Target, the PhnA protein from Myxococcia: MAKGKDKHNAYQNALQLLGKDLARRAKSKCELSGTPGTLRIFDLEGFGTEPSLDHTLMVCPEVAAHLEHKGLKGAALHYLETAVWSELPVIRRAAVRILEAVDEPWAREAIDNAKMMDANTAEDDEVY

Starting nanobody: QVQLQESGGGLVQAGGSLRLSCAVSGSTSNIFITGWYRQAPGKQREFVASINSDGDTNYRDSVKGRFTISRDNAKNTVYLQMNSLKPEDTAVYYCNAQALPPDGSRDPIEYWGQGTQVTVSS

The two are predicted to dock like this:
Amino acid sequence: MAKGKDKHNAYQNALQLLGKDLARRAKSKCELSGTPGTLRIFDLEGFGTEPSLDHTLMVCPEVAAHLEHKGLKGAALHYLETAVWSELPVIRRAAVRILEAVDEPWAREAIDNAKMMDANTAEDDEVY
Amino acid sequence: QVQLQESGGGLVQAGGSLRLSCAVSGSTSNIFITGWYRQAPGKQREFVASINSDGDTNYRDSVKGRFTISRDNAKNTVYLQMNSLKPEDTAVYYCNAQALPPDGSRDPIEYWGQGTQVTVSS
């Protein structure tokens, strides 16, 4: 159907524009781990929704695997303890997505910290 | 289609300097990161430095303070200024460019140069 092709083209065009904005926000590093090098675009809401900085991020391949709940070995996950304190809600949301697959007391504590930070940043946004 | 051509490698004494150049040609408007990687014999290729369209830079820890990546947009050329060179910097240096994933792919489109040899004698 021509309508389906038009939606696909519009989605792809939106992704291309978004990629440069993401690379700028990410400062060319993985937005969760800070690892420089090769990056990917990850969409927390899945492809098919309108791309947005609010639910997409730039991540290294290792973190992309963690977001798919693969390779969740404790030593490789230390970056999550910092990521939950990010001022960017999309980064905290991504960190929680990984943490929810880690059945350990420290991961539950990190999720609580993300919730605390959610309340703080929402309050800051309301100031102005 | 993007092509990358490195130049500026060579033999230099420890403590010396070299400037590598990477000329970028073709469809460059979709490139969001350009950088340098290096590979010594028998070792894995490793990240050295990167620069994005805003000029944000990142460096491997072992080269911070000694190497500087920069870009001349008029020439579509990325440079790596390497100062205080050490024998352990000896490697083939590769230019790399990453382009936007145009169809929602999670893998970047990566382009690589042929490499330029840097040899640092003690």
């Amino acid at each position: 159907m021509a309508k389906g092709k038009d939606k696909h083209n519009a989605y792809q065009n939106a992704l291309q524009l978004l990629g440069k904005d993401l690379a700028r926000r990410a400062k060319s590093k993985c937005e969760l781990s800070g690892t420089p090098g090769t990056l990917r675009i990850f969409d927390l809401e899945g492809f098919g929704t309108e791309p947005s900085l609010d639910h997409t991020l730039m991540v290294c391949p290792e973190v992309a695997a963690h977001l798919e709940h693969k390779g969740l070995k404790g030593a490789a996950l230390h970056y999550l303890e910092t990521a939950v304190w990010s001022e960017l809600p999309v980064i905290r949301r991504a960190a929680v997505r990984i943490l929810e697959a880690v059945d350990e007391p420290w991961a539950r504590e990190a999720i609580d910290n993300a919730k605390m930070m959610d309340a703080n940043t929402a309050e800051d946004d309301e100031v102005y | 289609q993007v092509q990358l051509q490195e130049s500026g490698g060579g033999l230099v004494q420890a403590g010396g300097s070299l400037r590598l150049s990477c000329a970028v040609s073709g469809s460059t408007s979709n490139i969001f990161i350009t950088g340098w990687y290096r590979q010594a014999p028998g070792k894995q290729r490793e990240f050295v430095a990167s620069i994005n369209s805003d000029g944000d830079t990142n460096y491997r820890d072992s080269v911070k303070g000694r190497f500087t990546i920069s870009r001349d947009n008029a020439k579509n050329t990325v440079y790596l200024q390497m100062n205080s060179l050490k024998p352990e910097d000896t490697a083939v240096y590769y230019c790399n460019a990453q382009a936007l994933p145009p169809d929602g792919s999670r893998d970047p489109i990566e382009y690589w140069g042929q490499g330029t040899q840097v040899t640092v004698s003690s």

The nanobody covered a target helix bearing Lys20, Ala23 and Arg24, the following loop from Lys27 to Lys29, and a second loop from Pro36 to Leu39. This site offered positive charges, exposed backbone and small hydrophobic patches. Both chains are numbered sequentially, without an antibody numbering scheme.

All structures and changes in binding described here were predicted by computation, not observed in experiments. Each variant carried a mutation in the nanobody and was compared with the baseline, the best design up to that point.

Ile33Leu altered a CDR1 residue that rested against the target's Ser28 and Leu39. The variant ranked about level with the baseline and was not kept. Leucine reached the same residues, while the nanobody's Asn58 gained packing against Ser28, so a similar aliphatic shape appeared to be tolerated.

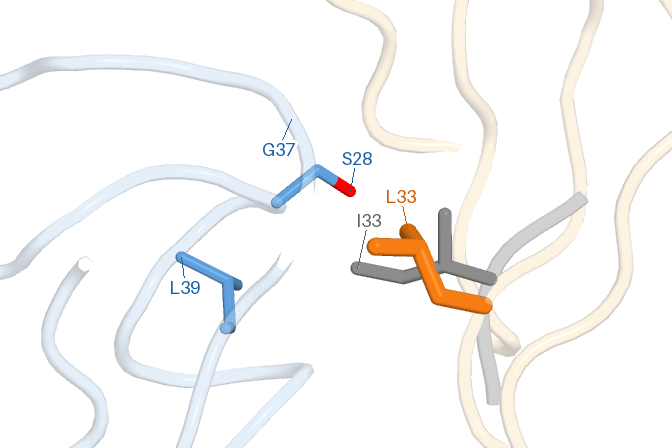
Ile33Leu beside target Ser28, Gly37 and Leu39, with the old side chain gray, the new one orange and target residues blue. These views use one predicted model apiece and draw its polar contacts as dashes; only those that persist from model to model count as bonds in the text.

In CDR2, Asp56Ser removed a carboxylate lying against the target's Lys27. It ranked far lower, and no reliable bound structure emerged. Although the aspartate made no salt bridge, its charge may have complemented this basic stretch of the target.

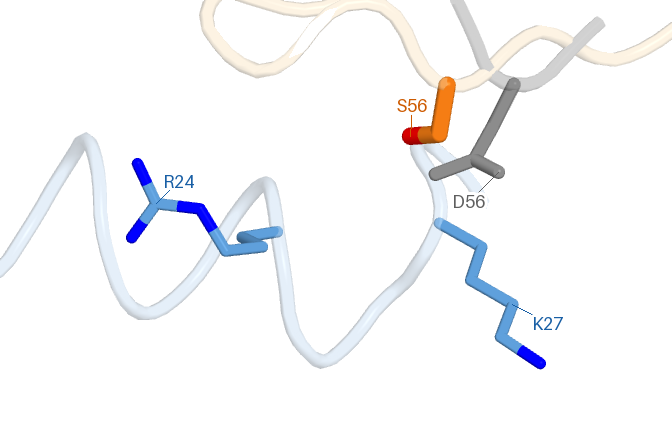
Asp56Ser with target Arg24 and Lys27.

Asn52Tyr replaced the CDR2 amide that hydrogen-bonded to the target's Ser28. This variant ranked far worse and could not be placed with confidence. The ring was probably unable to reproduce a short polar contact so close to the target.

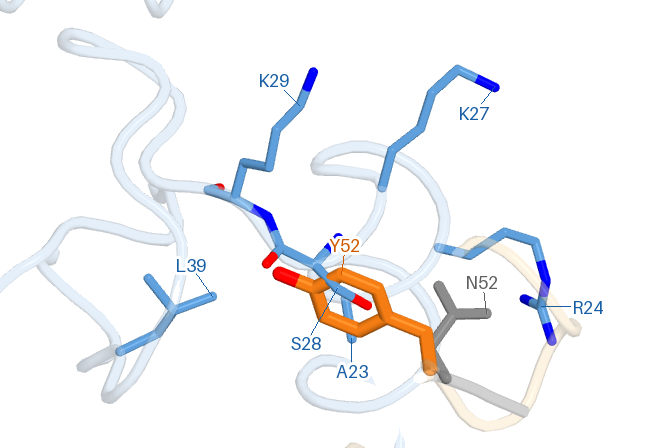
Asn52Tyr laid onto the earlier design's pose, near target Ala23, Arg24, Lys27 and Ser28.

Asn52Thr put a small hydroxyl-bearing residue in place of the same partner of target Ser28. The ranking again fell steeply, leaving the binding geometry uncertain. Bulk alone could not explain both results, which suggested that asparagine's particular reach and bonding pattern mattered.

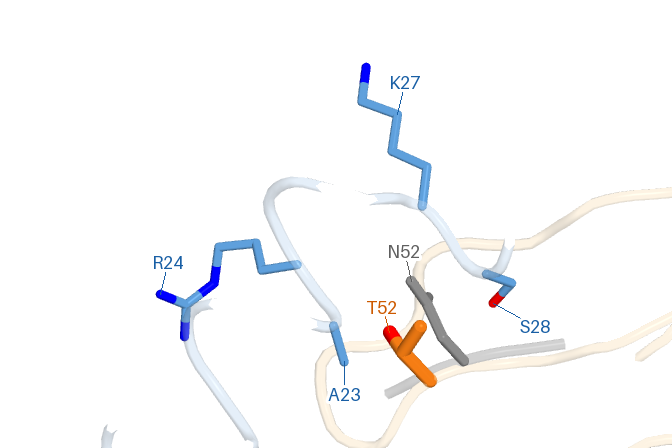
Asn52Thr with target Ala23, Arg24, Lys27 and Ser28.

Pro108Tyr changed a CDR3 residue that only grazed the target's Leu39 and Arg40. It ranked lower. With no dependable structure, the contacts offered no explanation, although proline's rigidity may have helped shape the loop.

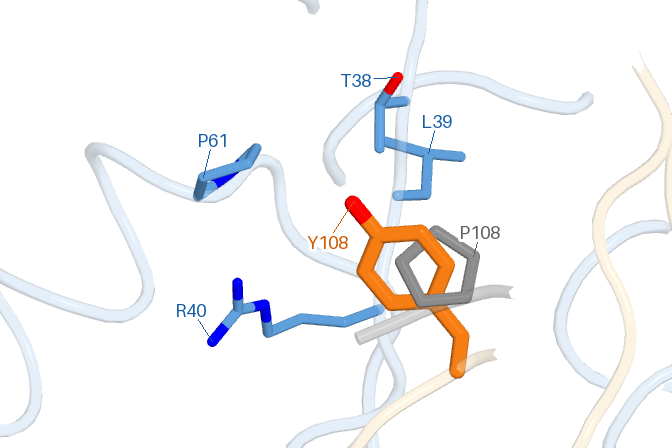
Pro108Tyr with target Thr38, Leu39, Arg40 and Pro61.

Arg106Thr shortened a CDR3 side chain that lay against the target's Phe47 and formed a salt bridge with its Glu68. The ranking was essentially unchanged, and arginine stayed. Threonine still touched that phenylalanine, and its backbone hydrogen-bonded to the backbone of target Ile41, perhaps offsetting the lost salt bridge.

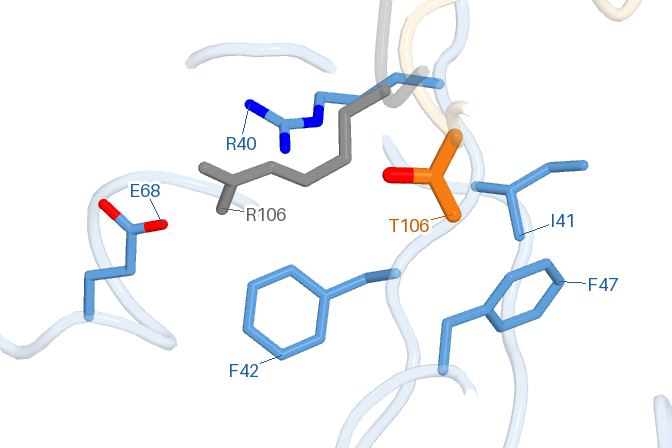
Arg106Thr with target Arg40, Ile41, Phe47 and Glu68.

Ile33Tyr introduced an aromatic ring where isoleucine met the target's Ser28 and Leu39. The variant ranked far below the baseline, with no trustworthy arrangement of the complex. Since leucine had been tolerated, tyrosine was probably too large or too polar for this space.

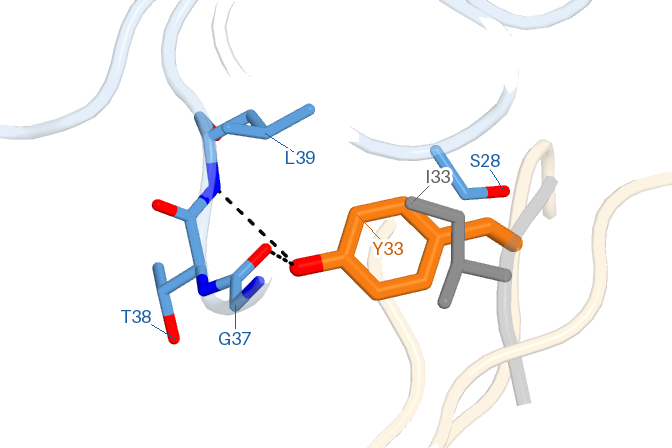
Ile33Tyr with target Ser28, Gly37, Thr38 and Leu39.

Asp56Thr exchanged the aspartate beside the target's Lys27 for a neutral, branched residue. It ranked worse, though less severely than the serine variant, and its contacts could not be assigned. Both results were consistent with a preference for negative charge that a hydroxyl could not satisfy.

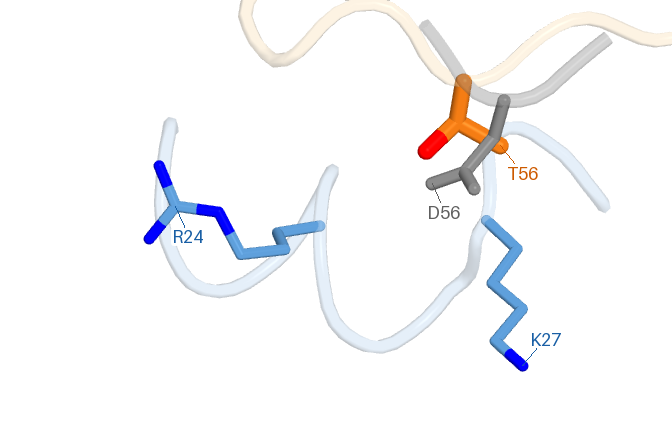
Asp56Thr with target Arg24 and Lys27.

In CDR3, Gln98Tyr replaced an amide that hydrogen-bonded to the backbone of target Leu39. A much lower ranking followed, and the bound position was unresolved. A rigid ring presumably could not approach the backbone as the slender, flexible glutamine had.

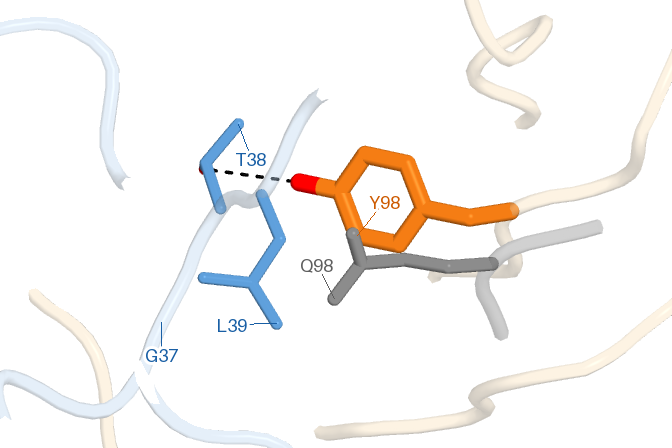
Gln98Tyr with target Gly37, Thr38 and Leu39.

Asn58Arg altered a CDR2 residue that hydrogen-bonded to the target backbone at Lys27 and Ser28 and nestled against Lys29 and Pro36. It ranked far worse, without a convincing model of the complex. Arginine likely disrupted those close bonds while bringing positive charge among the lysines.

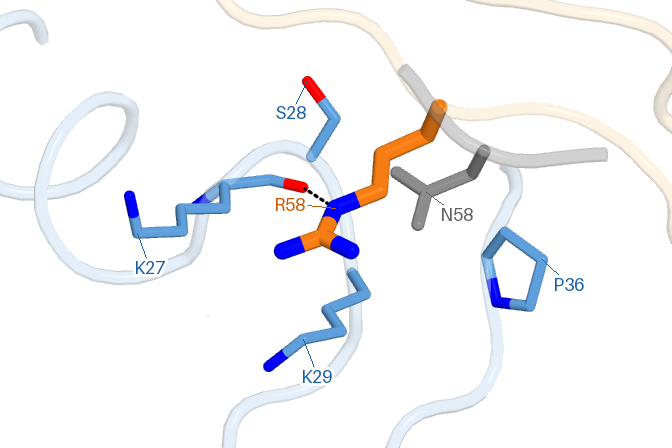
Asn58Arg with target Lys27, Ser28, Lys29 and Pro36.

Ser53Asp added a carboxylate at a CDR2 position that had no consistent contact with the target. The variant ranked higher and became the baseline. Asp53 formed a salt bridge with the target's Lys20, which probably accounted for the predicted gain: a largely unused position now paired with a charge on the helix.

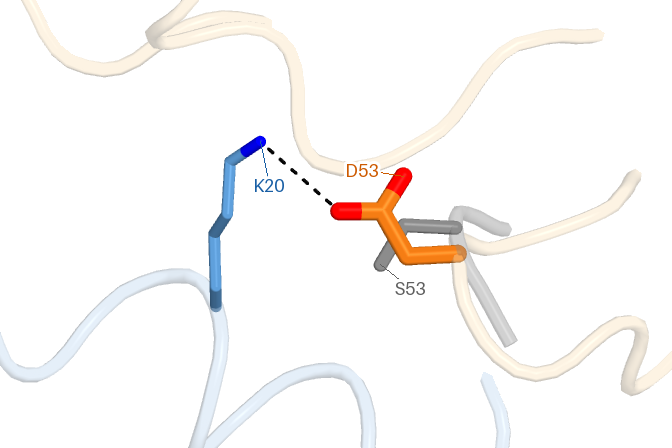
Ser53Asp with target Lys20.

On this baseline, Asn52Lys replaced an asparagine that hydrogen-bonded both to target Ser28 and to the backbone of target Ala23. It ranked far lower and yielded no credible binding geometry. As with tyrosine and threonine, loss of the amide was the likely cause, here possibly compounded by repulsion from the basic surface.

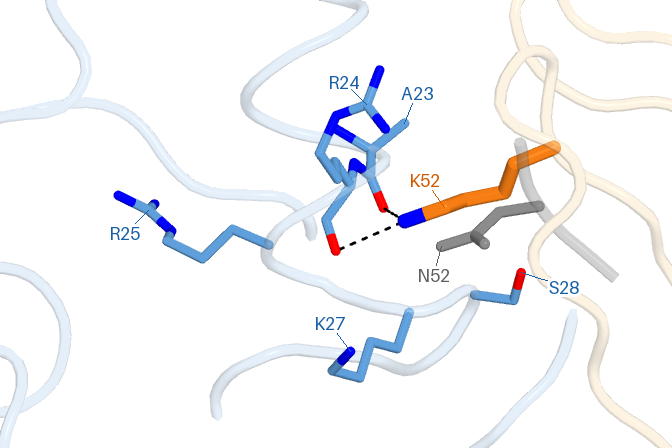
Asn52Lys with target Ala23, Arg24, Arg25, Lys27 and Ser28.

Ile33Leu was then tried alongside Asp53, with the isoleucine still touching the target's Ser28 and Leu39. It ranked much the same and was set aside. Leucine retained only the Ser28 contact, while the nanobody's Phe32 lost its packing against target Lys20 and its Leu100 lost contact with target Ile41. The contacts did not explain why these losses cost so little.

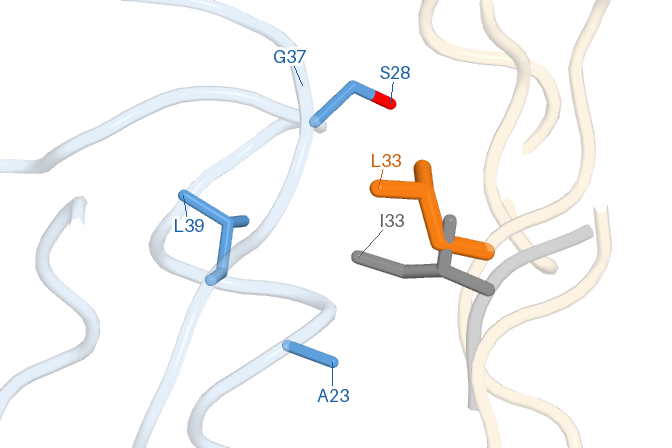
Ile33Leu with target Ala23, Ser28, Gly37 and Leu39.

Asp107Gly removed a CDR3 side chain that formed a salt bridge with the target's Arg40. The result ranked worse. Glycine made no persistent contact, and the nanobody's Leu100 no longer met target Ile41. Loss of the charge pair, a more flexible loop, or both could have been responsible.

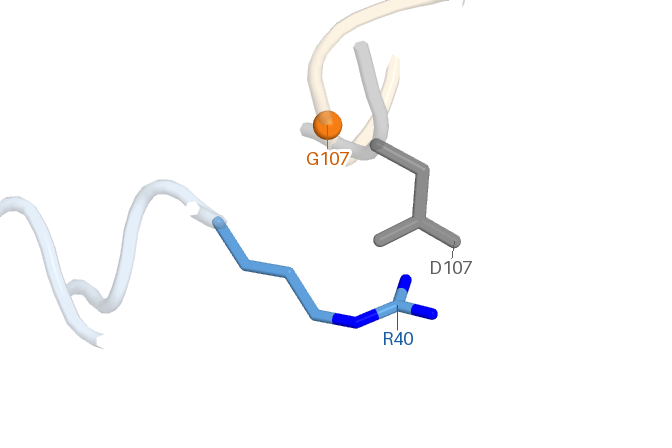
Asp107Gly with target Arg40.

Asn58Leu substituted a hydrocarbon of similar size for the amide bonded to the target backbone at Lys27 and Ser28. It ranked below the baseline. Leucine still lay against target Lys29 and Pro36, but the hydrogen bonds disappeared, as did the contact between nanobody Asp56 and target Lys27. Packing alone seemed insufficient here.

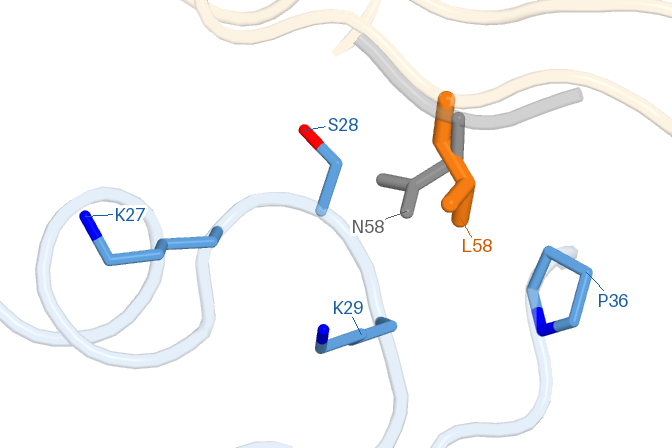
Asn58Leu with target Lys27, Ser28, Lys29 and Pro36.

Asn58Tyr replaced the same backbone-binding amide with a ring bearing a hydroxyl. This too ranked lower. Tyrosine kept the packing against target Lys29 and Pro36 and the bond to the Lys27 backbone, but lost the bond to Ser28. The nanobody's Phe32 and Asp56 also lost their packing against target Lys20 and Lys27, respectively. Together, the substitutions at position 58 suggested that a compact amide best matched this loop's backbone.

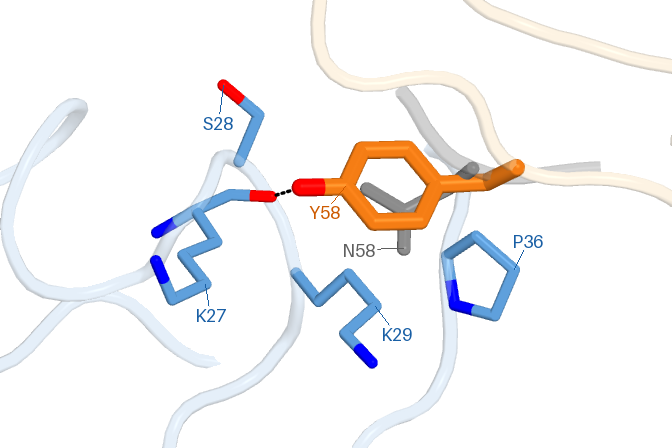
Asn58Tyr with target Lys27, Ser28, Lys29 and Pro36.

Arg106Leu changed an arginine that, in this baseline, lacked its earlier salt bridge and merely brushed the target's Tyr11, Arg40, Ile41, Asp43 and Phe47. The variant ranked better and was carried forward. Leucine settled against target Ile41 and Pro51. A hydrophobic side chain probably suited that patch better than a loosely held charge. The smaller, more polar threonine had brought no gain, although it was tested on the earlier baseline.

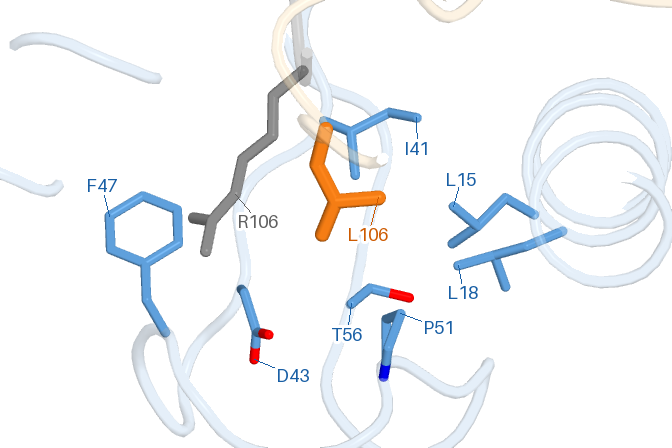
Arg106Leu with target Leu15, Leu18, Ile41, Phe47 and Pro51.

The best design overall was Ser53Asp + Arg106Leu, which ranked far higher than the starting nanobody. Its interface was predicted with moderate confidence.

Final nanobody: QVQLQESGGGLVQAGGSLRLSCAVSGSTSNIFITGWYRQAPGKQREFVASINDDGDTNYRDSVKGRFTISRDNAKNTVYLQMNSLKPEDTAVYYCNAQALPPDGSLDPIEYWGQGTQVTVSS

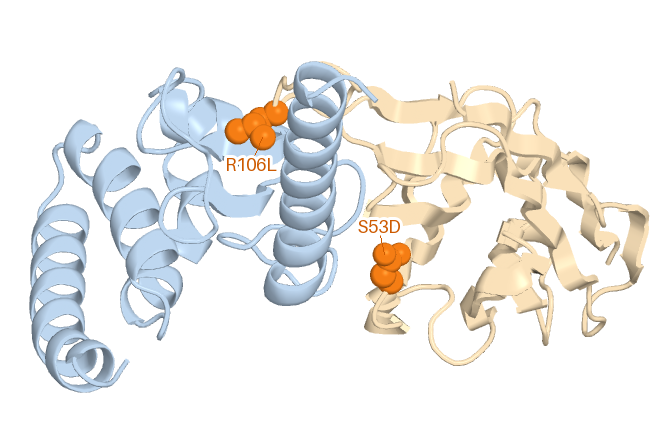
The final complex, with the target pale blue, the nanobody pale orange and the side chains of Ser53Asp + Arg106Leu as orange spheres.

For this target, the predictions favored an acidic CDR2 facing the basic helix and loop. Nanobody Asp53 paired with target Lys20, Asp54 paired with target Arg24, and Asp56 lay against target Lys27. In CDR3, Asp107 was preferred to glycine, although its salt bridge to target Arg40 was not among the final contacts. Amides were favored where the target exposed its backbone: nanobody Asn52 bonded to target Ala23 and Ser28, Asn58 to target Lys27 and Ser28, and Gln98 to target Gly37 and Leu39.

Medium-sized aliphatic side chains were favored at nanobody position 33, beside target Ala23 and Ser28, and at position 106, against target Ile41 and Pro51. Other contacts in the final model were never tested by mutation. These included nanobody Phe32 and Leu100 on the target helix, and nanobody Tyr37, Phe47 and Glu110 along the target loop from Pro36 to Thr38.

The predictions disfavored tyrosine at nanobody positions 33, 52, 58, 98 and 108, positive charge at 52 or 58, and removal of the acid at 56 or 107. They favored keeping the hydrogen-bonding amides intact and matching loosely engaged positions to the charge or hydrophobic surface nearby.